Nanobody designs against Enterocin A Immunity

Target, Enterocin A Immunity from Bacillales: MSAKNKLKIDEQKVLNDIYDLVLDPNTLEQERNVLLSCKNSIEKGGNLFFCIRQLQKDLRPFAIKLELSTKVSKYYVEISNYKTFDRRFSIGFFW

Starting nanobody: QVQLQESGGGLVQAGGSLRLSCAASERSFSNQIMGWFRQGPGKEREFAAAIEWDDGTTYYADSVKGRFTISRDNDKNTVYLQMNSLKPDDTAVYYCAALYFREDEETGDGHITAYWGQGTQVTVSS

A model of the two together, with the target as the first chain:
């Protein structure tokens, strides 16, 4: 499996996860706005890791206030714990 | 399991100030958020202020922004809430909270775990 095929699979999984969250009736309007912004950036060819990092940053104020819906809260924690998304090691600290 | 001890509540006249303290029983916690929520009479508990333990980034509810200041003392595992220009609408039980972002080891499910103090009453008279 080439690196491009693996990245494509990961990107599609992220897009599917976001799509499922956006369609969930319990997702809040402010959550939908942030999720759609992330989805649009990925679809326009944005770097997947930077897009997910931005999503995490956009959701964090709601997470801290305990204002996230149940499914978005779960997803937020999952993307926040991705070791490969750590800025200091993976994406942009040196490059 | 962290335990949180609030202090500093009381009765104050409108326009006055109070400083709340919350000491955590555990030493420093990377990736930890500490903050304050409040519950007024007949209302649901609402967010007031929080601070990122690692880098000191602060967050405020719109209703308190500019009047409340949250700070931390890493050596004492303590957060403070300086409350100025208090209004009767600020009357509430103030709860200290510590938030952890965890994945369940068995299921892999992510969740936010919140630990709460017992609360301290703040009453602002007109």
């Amino acid at each position: 499996m080439s690196a491009k095929n693996k990245l494509k699979i990961d990107e599609q999984k992220v897009l599917n996860d976001i799509y499922d969250l956006v369609l969930d009736p319990n997702t809040l309007e402010q959550e939908r706005n942030v999720l759609l912004s992330c989805k649009n950036s990925i679809e326009k060819g944005g770097n997947l890791f930077f897009c997910i990092r931005q999503l995490q940053k956009d959701l964090r104020p709601f997470a801290i206030k305990l204002e996230l819906s149940t499914k978005v809260s779960k997803y937020y924690v999952e993307i926040s714990n991705y070791k490969t998304f750590d800025r200091r090691f993976s994406i942009g600290f040196f490059w | 399991q962290v335990q949180l001890q609030e202090s500093g509540g009381g009765l104050v006249q409108a326009g006055g100030s109070l400083r709340l303290s919350c000491a955590a029983s555990e030493r420093s916690f990377s990736n930890q958020i500490m903050g304050w929520f409040r519950q007024g009479p007949g209302k649901e508990r609402e967010f007031a202020a929080a601070i990122e333990w690692d880098d000191g980034t602060t967050y405020y509810a719109d209703s308190v922004k500019g009047r409340f200041t949250i700070s931390r003392d890493n050596d004492k595992n303590t957060v403070y809430l300086q409350m100025n220009s208090l209004k009767p609408d600020d009357t509430a039980v103030y709860y200290c909270a510590a938030l952890y972002f965890r994945e369940d080891e068995e299921t892999g499910d992510g969740h936010i775990t919140a630990y709460w103090g017992q609360g301290t009453q703040v009453t602002v008279s007109s």

The site is a largely helical face of the target. Its Ile64, Lys65 and Leu66 lie against the nanobody's Ile33, Phe37, Phe47, Tyr59, Leu99 and Trp116. From CDR3, Phe101 reaches the target's Arg60, Tyr76 and Val77, while the nanobody's Glu52 and Asp109 form salt bridges with the target's Arg60 and Lys74, respectively. Numbering is sequential along each chain and follows no antibody scheme.

All structures, and all verdicts on whether a change helps binding, come from computation rather than measurement. Each design is made from the baseline, the best so far, and compared with it. Changes always refer to the nanobody.

In silico, the D104N design's affinity is on par with the baseline's. Neither aspartate nor asparagine at this CDR3 position keeps a steady hold on the target, so the charge appears dispensable. The baseline stays.

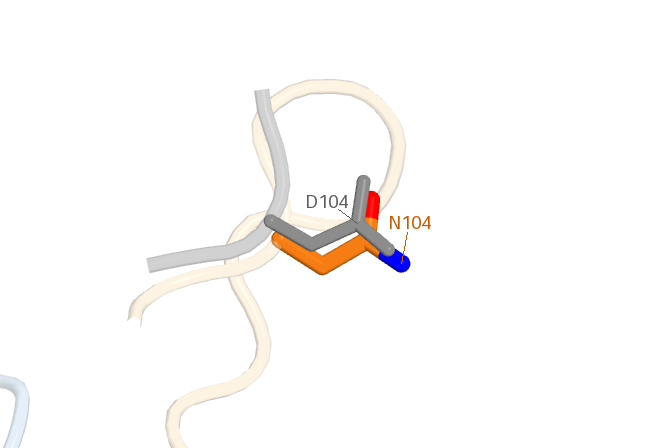
D104N, with no target residue near enough to draw; close-ups show the old side chain in gray, the new in orange and target residues in blue. The close-ups each come from a single predicted structure, whose polar contacts are dashed; the discussion ignores those that don't recur across predictions.

With L99N in place, predicted binding falls sharply. Leu99 of CDR3 rests against the target's Ile64 and Leu66. Asparagine loses both, and the nanobody adopts another pose, with Asn99 hydrogen bonding to the backbone of the target's Gly92. A small polar amide probably cannot replace leucine on this hydrophobic patch, and Leu99 is kept.

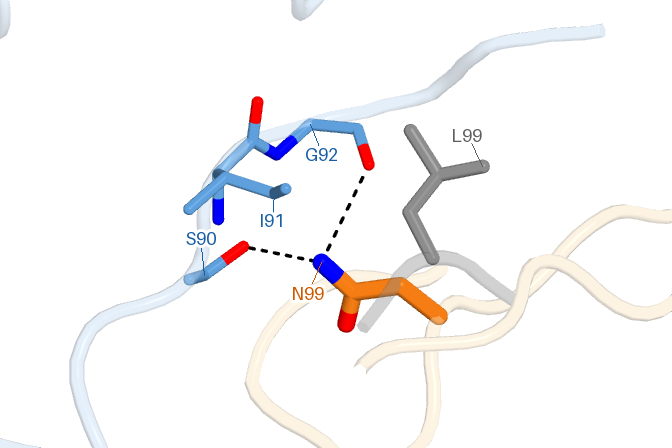
L99N near the target's Ser90, Ile91 and Gly92, with the old binder overlaid on the new pose.

Modelled binding by the I33R design trails the baseline's by a wide margin. Arginine at this CDR1 position still reaches the target's Ile64, as isoleucine does, but brings a positive charge close to the target's Arg60, which also loses contact with the nanobody's Phe101. Repulsion and extra bulk are likely causes. Ile33 stays.

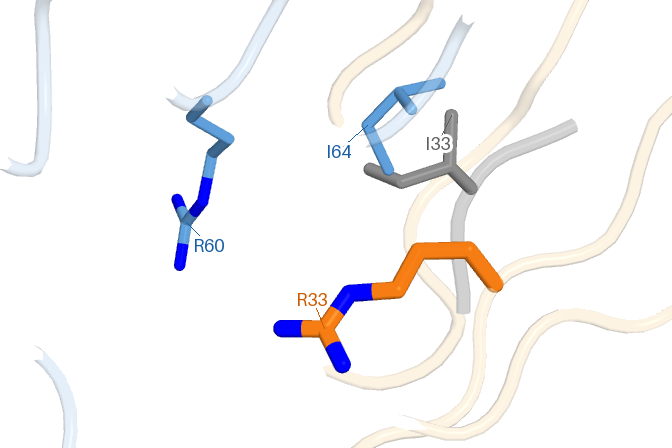
I33R with the target's Arg60 and Ile64.

The E103L design's computed affinity improves on the baseline's. Glu103 in CDR3 contacts only the target's Asn81, whereas leucine also covers Val77 and Glu78, and the backbone of the nanobody's Gly110 gains a hydrogen bond to Glu78. Trading an acid near Glu78 for a side chain that suits valine plausibly explains the gain. This design becomes the baseline.

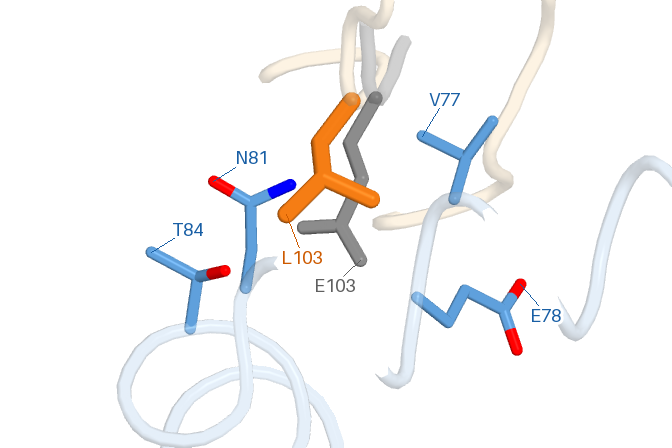
E103L with the target's Val77, Glu78, Asn81 and Thr84, the old binder overlaid on the new pose.

With Y59I/L103D, predicted binding drops steeply. In CDR2, Ile59 keeps tyrosine's contact with the target's Pro61 but exchanges Ile64 for Lys65. Asp103 hydrogen bonds to the target's Asn81 while giving up Val77 and Glu78, and the Phe101 contact with Arg60 and the Gly110 hydrogen bond disappear. An acid at 103 again looks unsuitable, though losing the tyrosine may matter as much. Neither change is kept.

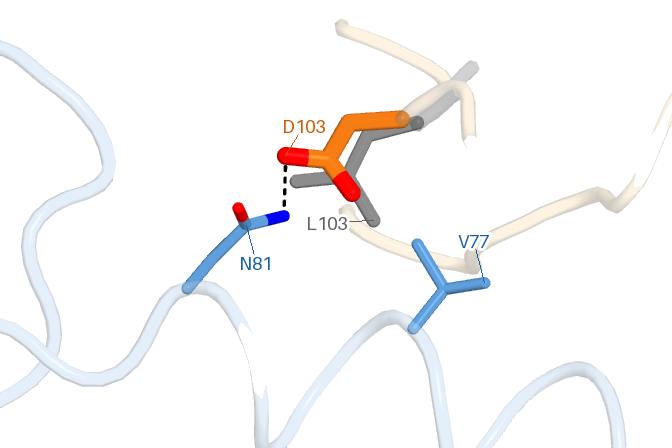
L103D with the target's Val77 and Asn81, the old binder overlaid on the new pose.

Predicted binding by I33V/G110Y resembles the baseline's. Val33 preserves the contact with the target's Ile64. In CDR3, Tyr110 replaces glycine's backbone hydrogen bond with packing against the target's Val77, Glu78 and Asn81, but the nanobody's Leu103 loses the latter two. One residue seems simply to take over another's surface, and the baseline stands.

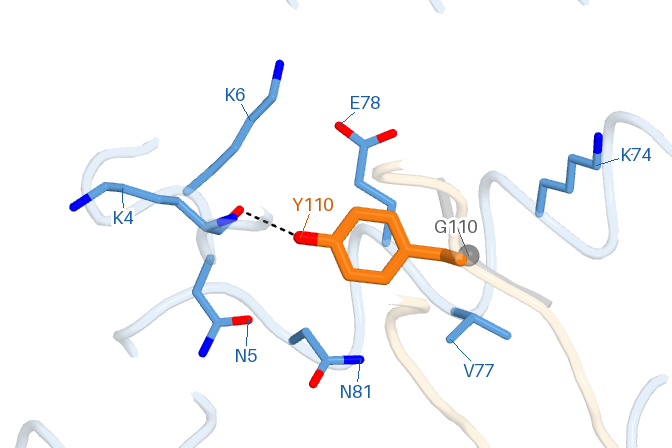
G110Y with target residues including Lys74, Val77, Glu78 and Asn81, the old binder overlaid on the new pose.

In silico, S30D leaves affinity about where it was. This CDR1 position has no lasting target contact as serine or aspartate. The nanobody's Phe101 loses touch with the target's Arg60, apparently at little cost. The change is not adopted.

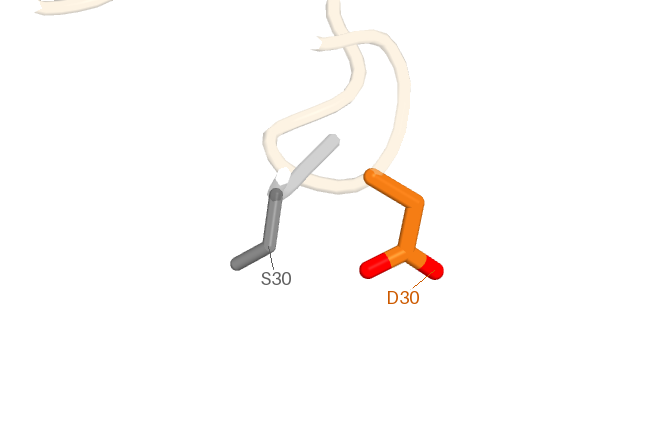
S30D, the old binder overlaid on the new pose, with no target residue in range.

With L99R/D109N in place, predicted binding falls far below the baseline's. The complex cannot be modelled reliably, so the new contacts are unknown. The pair puts a charge where Leu99 meets the target's Ile64 and Leu66, and neutralizes Asp109, which sits near the target's acidic Glu78 but is also Lys74's original salt-bridge partner. L99N makes position 99 the likelier culprit. Both changes are dropped.

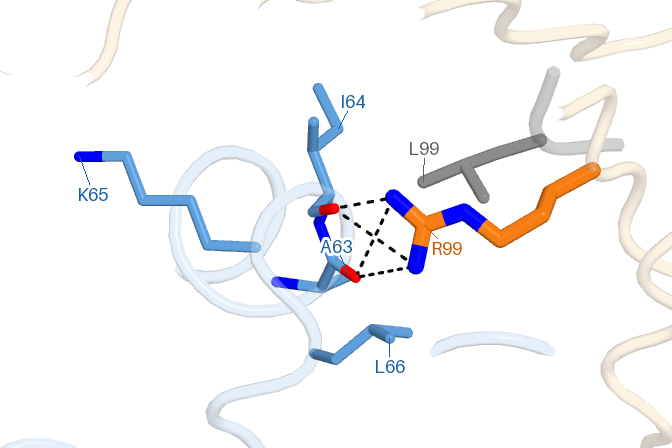
L99R with the target's Ala63, Ile64, Lys65 and Leu66.

Computed binding by the N31T design is close to the baseline's. Asn31 in CDR1 only grazes the target's Arg60 and Asn81, and threonine makes no consistent contact. The Gly110 hydrogen bond to the target's Glu78 also goes, suggesting that it contributes little. Asn31 remains.

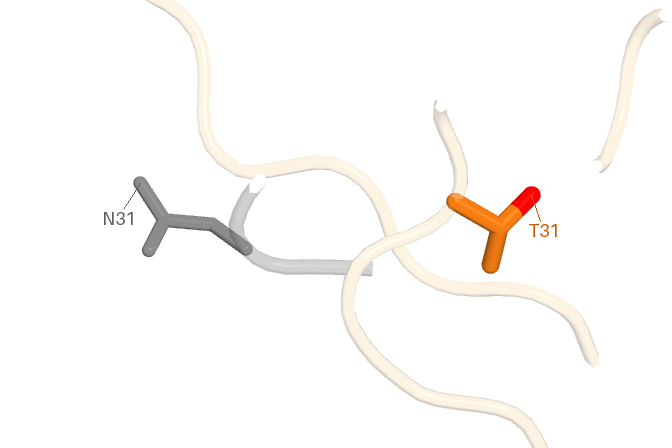
N31T, the old binder overlaid on the new pose, with no target residue in range.

The F101D design's predicted affinity declines relative to the baseline. Phenylalanine spans the target's Arg60, Tyr76 and Val77, while aspartate retains only Val77 and forms no salt bridge with Arg60. The Gly110 hydrogen bond is lost too. A short, charged side chain probably leaves this surface poorly covered with nothing in return, and the change is set aside.

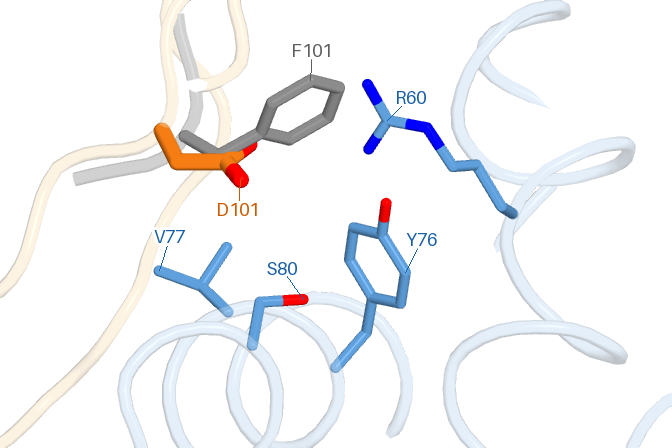
F101D with the target's Arg60, Tyr76, Val77 and Ser80, the old binder overlaid on the new pose.

With I33E/G110L, modelled binding falls heavily, and no dependable pose emerges. The pair replaces Ile33's hydrophobic contact with the target's Ile64 by a charge, and adds bulk at the glycine that bonds to the target's Glu78. Since tyrosine was tolerated at 110 and arginine was not at 33, Glu33 is the stronger suspect. The baseline is unchanged.

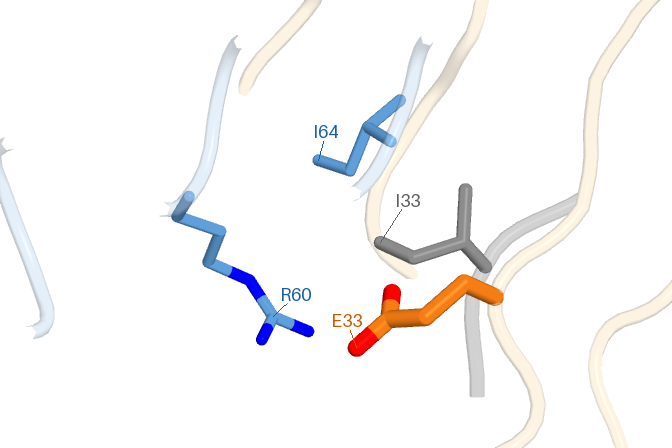
I33E with the target's Arg60 and Ile64, the variant overlaid on the earlier design's pose.

Predicted binding by E52I/F101Q surpasses the baseline's. In CDR2, Ile52 gives up the salt bridge to the target's Arg60 and meets Ile64 instead. Gln101 leaves Arg60 and Tyr76, keeps Val77, and engages the target's C-terminal tail, lying against Phe93 and Trp95 and hydrogen bonding to the backbone of Phe94. The nanobody's Ile33 and Leu99 also pick up Trp95, while Leu103 moves from Glu78 and Asn81 to Phe93 and the Gly110 hydrogen bond goes. Enclosing this aromatic tail seems to outweigh the losses, although neither change can be credited alone. The pair enters the baseline.

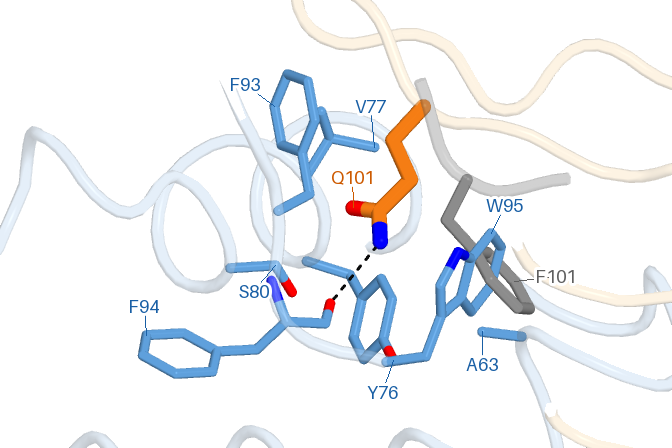
F101Q with target residues including Val77, Phe93, Phe94 and Trp95.

In silico, I33V/T113S improves affinity over that baseline. Val33 holds the target's Ile64 and Trp95 just as isoleucine does, and CDR3 position 113 has no steady contact before or after. Elsewhere, the nanobody's Phe47 gains a contact with Ile64, Ile52 reaches Trp95, and Asp109 no longer sits close to the target's Glu78. The smaller valine may let its neighbours settle, but the serine's share is unknown. Both changes are carried forward.

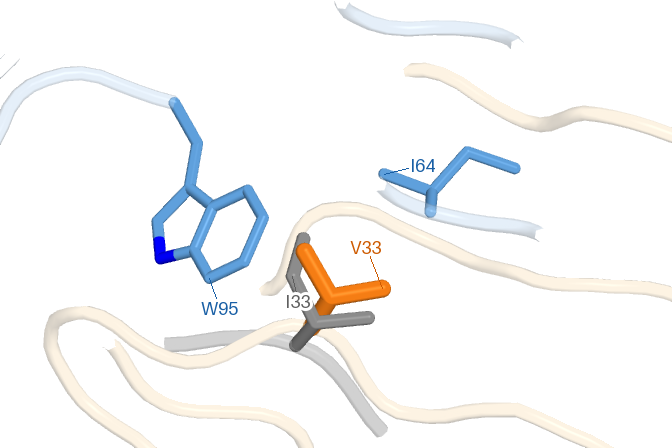
I33V with the target's Ile64 and Trp95.

With Y100Q/R102I in place, predicted binding stays level. Both CDR3 positions are peripheral: 100 brushes the target's Trp95 either way, and 102 goes from skimming Val77 and Phe93 to Val77 alone. That presumably explains their tolerance, even though the nanobody's Asp109 loses its packing against Lys74. The baseline is retained.

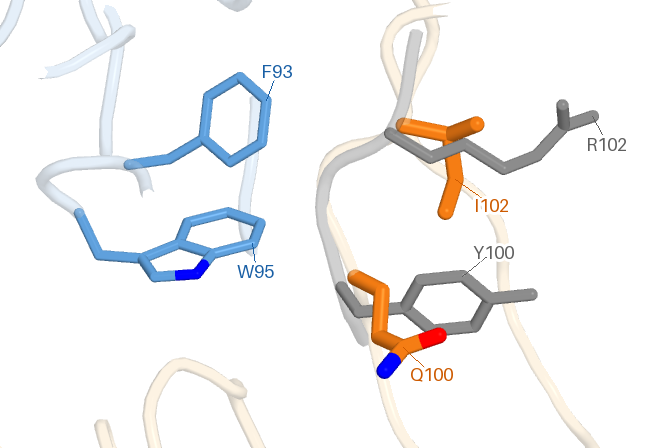
Y100Q/R102I with the target's Phe93 and Trp95.

Computed binding by L99D/G110A lags far behind the baseline's, and the model finds no trustworthy arrangement. Leu99 now touches the target's Ile64, Leu66 and Trp95, whereas Gly110 only just reaches Lys74 and Val77. A carboxylate in that hydrophobic cluster is the more probable cause, though alanine is not tested alone. Neither is kept.

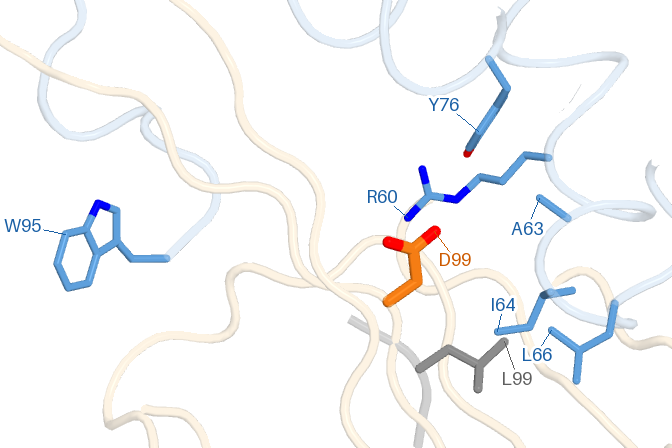
L99D with target residues including Ile64, Leu66 and Trp95.

The I52D/Q101W design's predicted affinity declines sharply, and the pose shifts. Asp52 trades the target's Trp95 for a salt bridge with Arg60. Trp101 lies against the target's Ala63, Tyr76 and Val77 and hydrogen bonds to Tyr76, but abandons the tail. The nanobody's Asn31, Val33 and Leu99 all lose Trp95, while Leu103 returns to Glu78 and Asn81. The bulky indole may displace the target's own tryptophan, and the new polar bonds do not seem to compensate. The baseline holds.

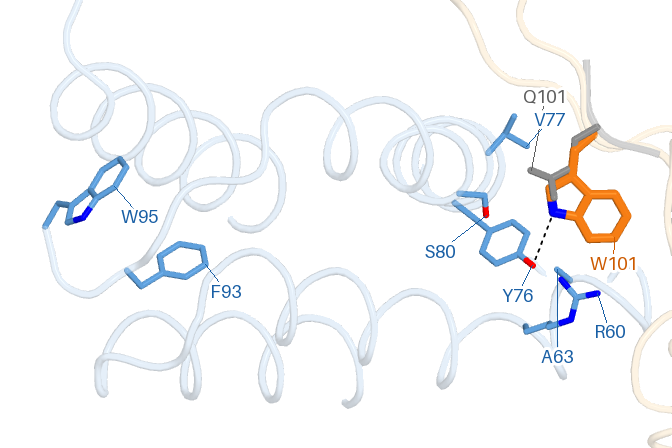
Q101W with target residues including Ala63, Tyr76, Val77 and Trp95.

With L99I/I112E, modelled binding falls a long way. Ile99 keeps the target's Trp95 but loses Ile64 and Leu66. In CDR3, Glu112 retains isoleucine's contacts with the target's Ala63 and Trp95, losing Tyr76 and adding a hydrogen bond to Ser73. The nanobody's Asn31, Phe47 and Gln101 each shed a contact as well. Different branching at 99, a charge beside Trp95, or both could be responsible. The pair is discarded.

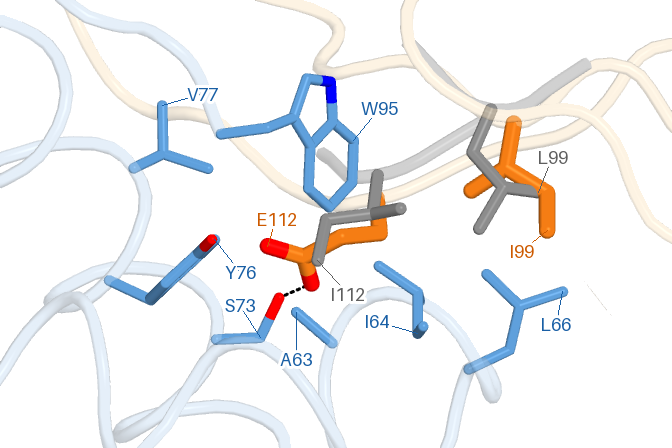
L99I/I112E with target residues including Ile64, Leu66, Ser73, Tyr76 and Trp95.

Predicted binding by the H111K design resembles the baseline's. Histidine in CDR3 makes glancing contact with the target's Lys74 and Val77, and lysine with Val77 only. The position appears too marginal for the added charge to matter, and His111 stays.

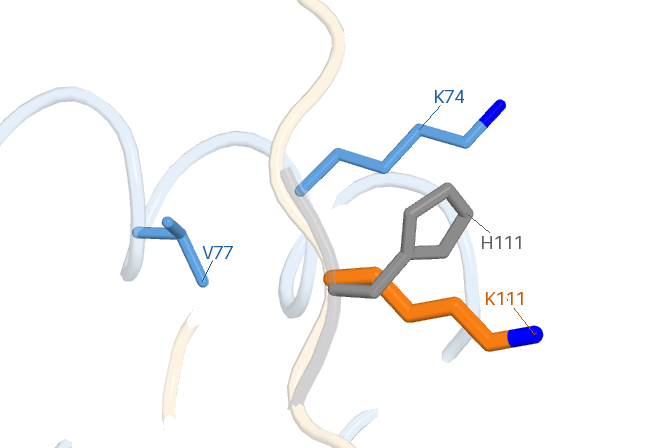
H111K with the target's Lys74 and Val77.

In silico, the N31S/G110N design's affinity is far below the baseline's. Ser31 loses the backbone hydrogen bond linking Asn31 to the target's Trp95. Asn110 remains peripheral, adding a light touch on the target's Ser73 to Lys74 and Val77, but CDR3 contacts rearrange: Asp104 takes over the Lys74 salt bridge from Asp109, His111 meets Ser73 and Lys74, and Gln101 loses its bond to Phe94. Phe47 also leaves the target's Ile64. A loosened grip on the tail may be the cause, and the earlier tolerance at both positions predates the tail's involvement. Neither change is adopted.

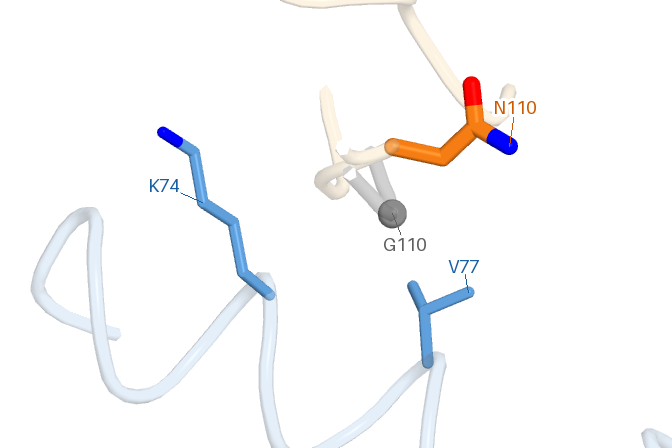
G110N with the target's Lys74 and Val77.

The best design overall carries I33V/E52I/F101Q/E103L/T113S. It is predicted to bind far better than the start, with a confidently modelled interface.

Final sequence: QVQLQESGGGLVQAGGSLRLSCAASERSFSNQVMGWFRQGPGKEREFAAAIIWDDGTTYYADSVKGRFTISRDNDKNTVYLQMNSLKPDDTAVYYCAALYQRLDEETGDGHISAYWGQGTQVTVSS

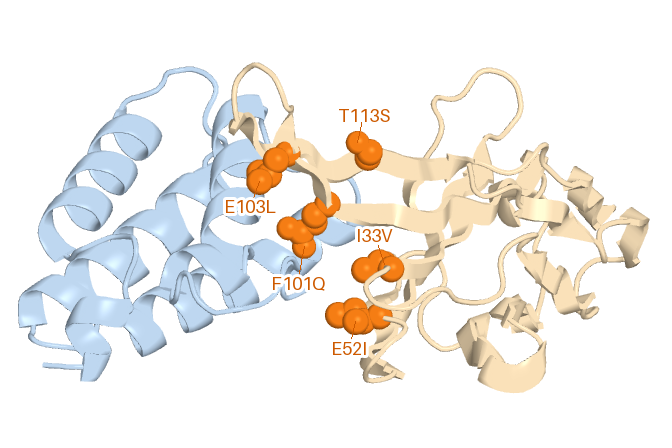
The final complex, target in pale blue and nanobody in pale orange, with side chains that differ from the start as orange spheres.

The predictions favor a hydrophobic surface around the target's Ile64, Leu66 and Trp95. The nanobody's Leu99 touches all three, and every design replacing it fares far worse, though only asparagine is tested alone. Position 33 suits a compact aliphatic residue, valine in the best design, with Ile52 and Ile112 also flanking Trp95. Tyr59 and the framework's Phe37, Phe47 and Trp116 cover the target's stretch from Arg60 to Leu66, although the framework residues are never varied.

The favored polar contacts are Gln101 to the backbone of the target's Phe94, Asn31 in a backbone hydrogen bond with Trp95, and Asp109 paired with Lys74. Glutamine at 101 is supported only together with Ile52. Leucine is preferred to an acid at 103, though it is not among the final design's main contacts. Positions 30, 100, 102, 104 and 111 look tolerant of the changes tried.

The predictions argue against charge at 33 or 99 and aspartate at 101. They also suggest caution with charge at 112, bulk at 101 and changes at 31 or 110 once the tail is engaged, and they disfavor gaining a salt bridge to the target's Arg60 at the expense of enclosing Trp95.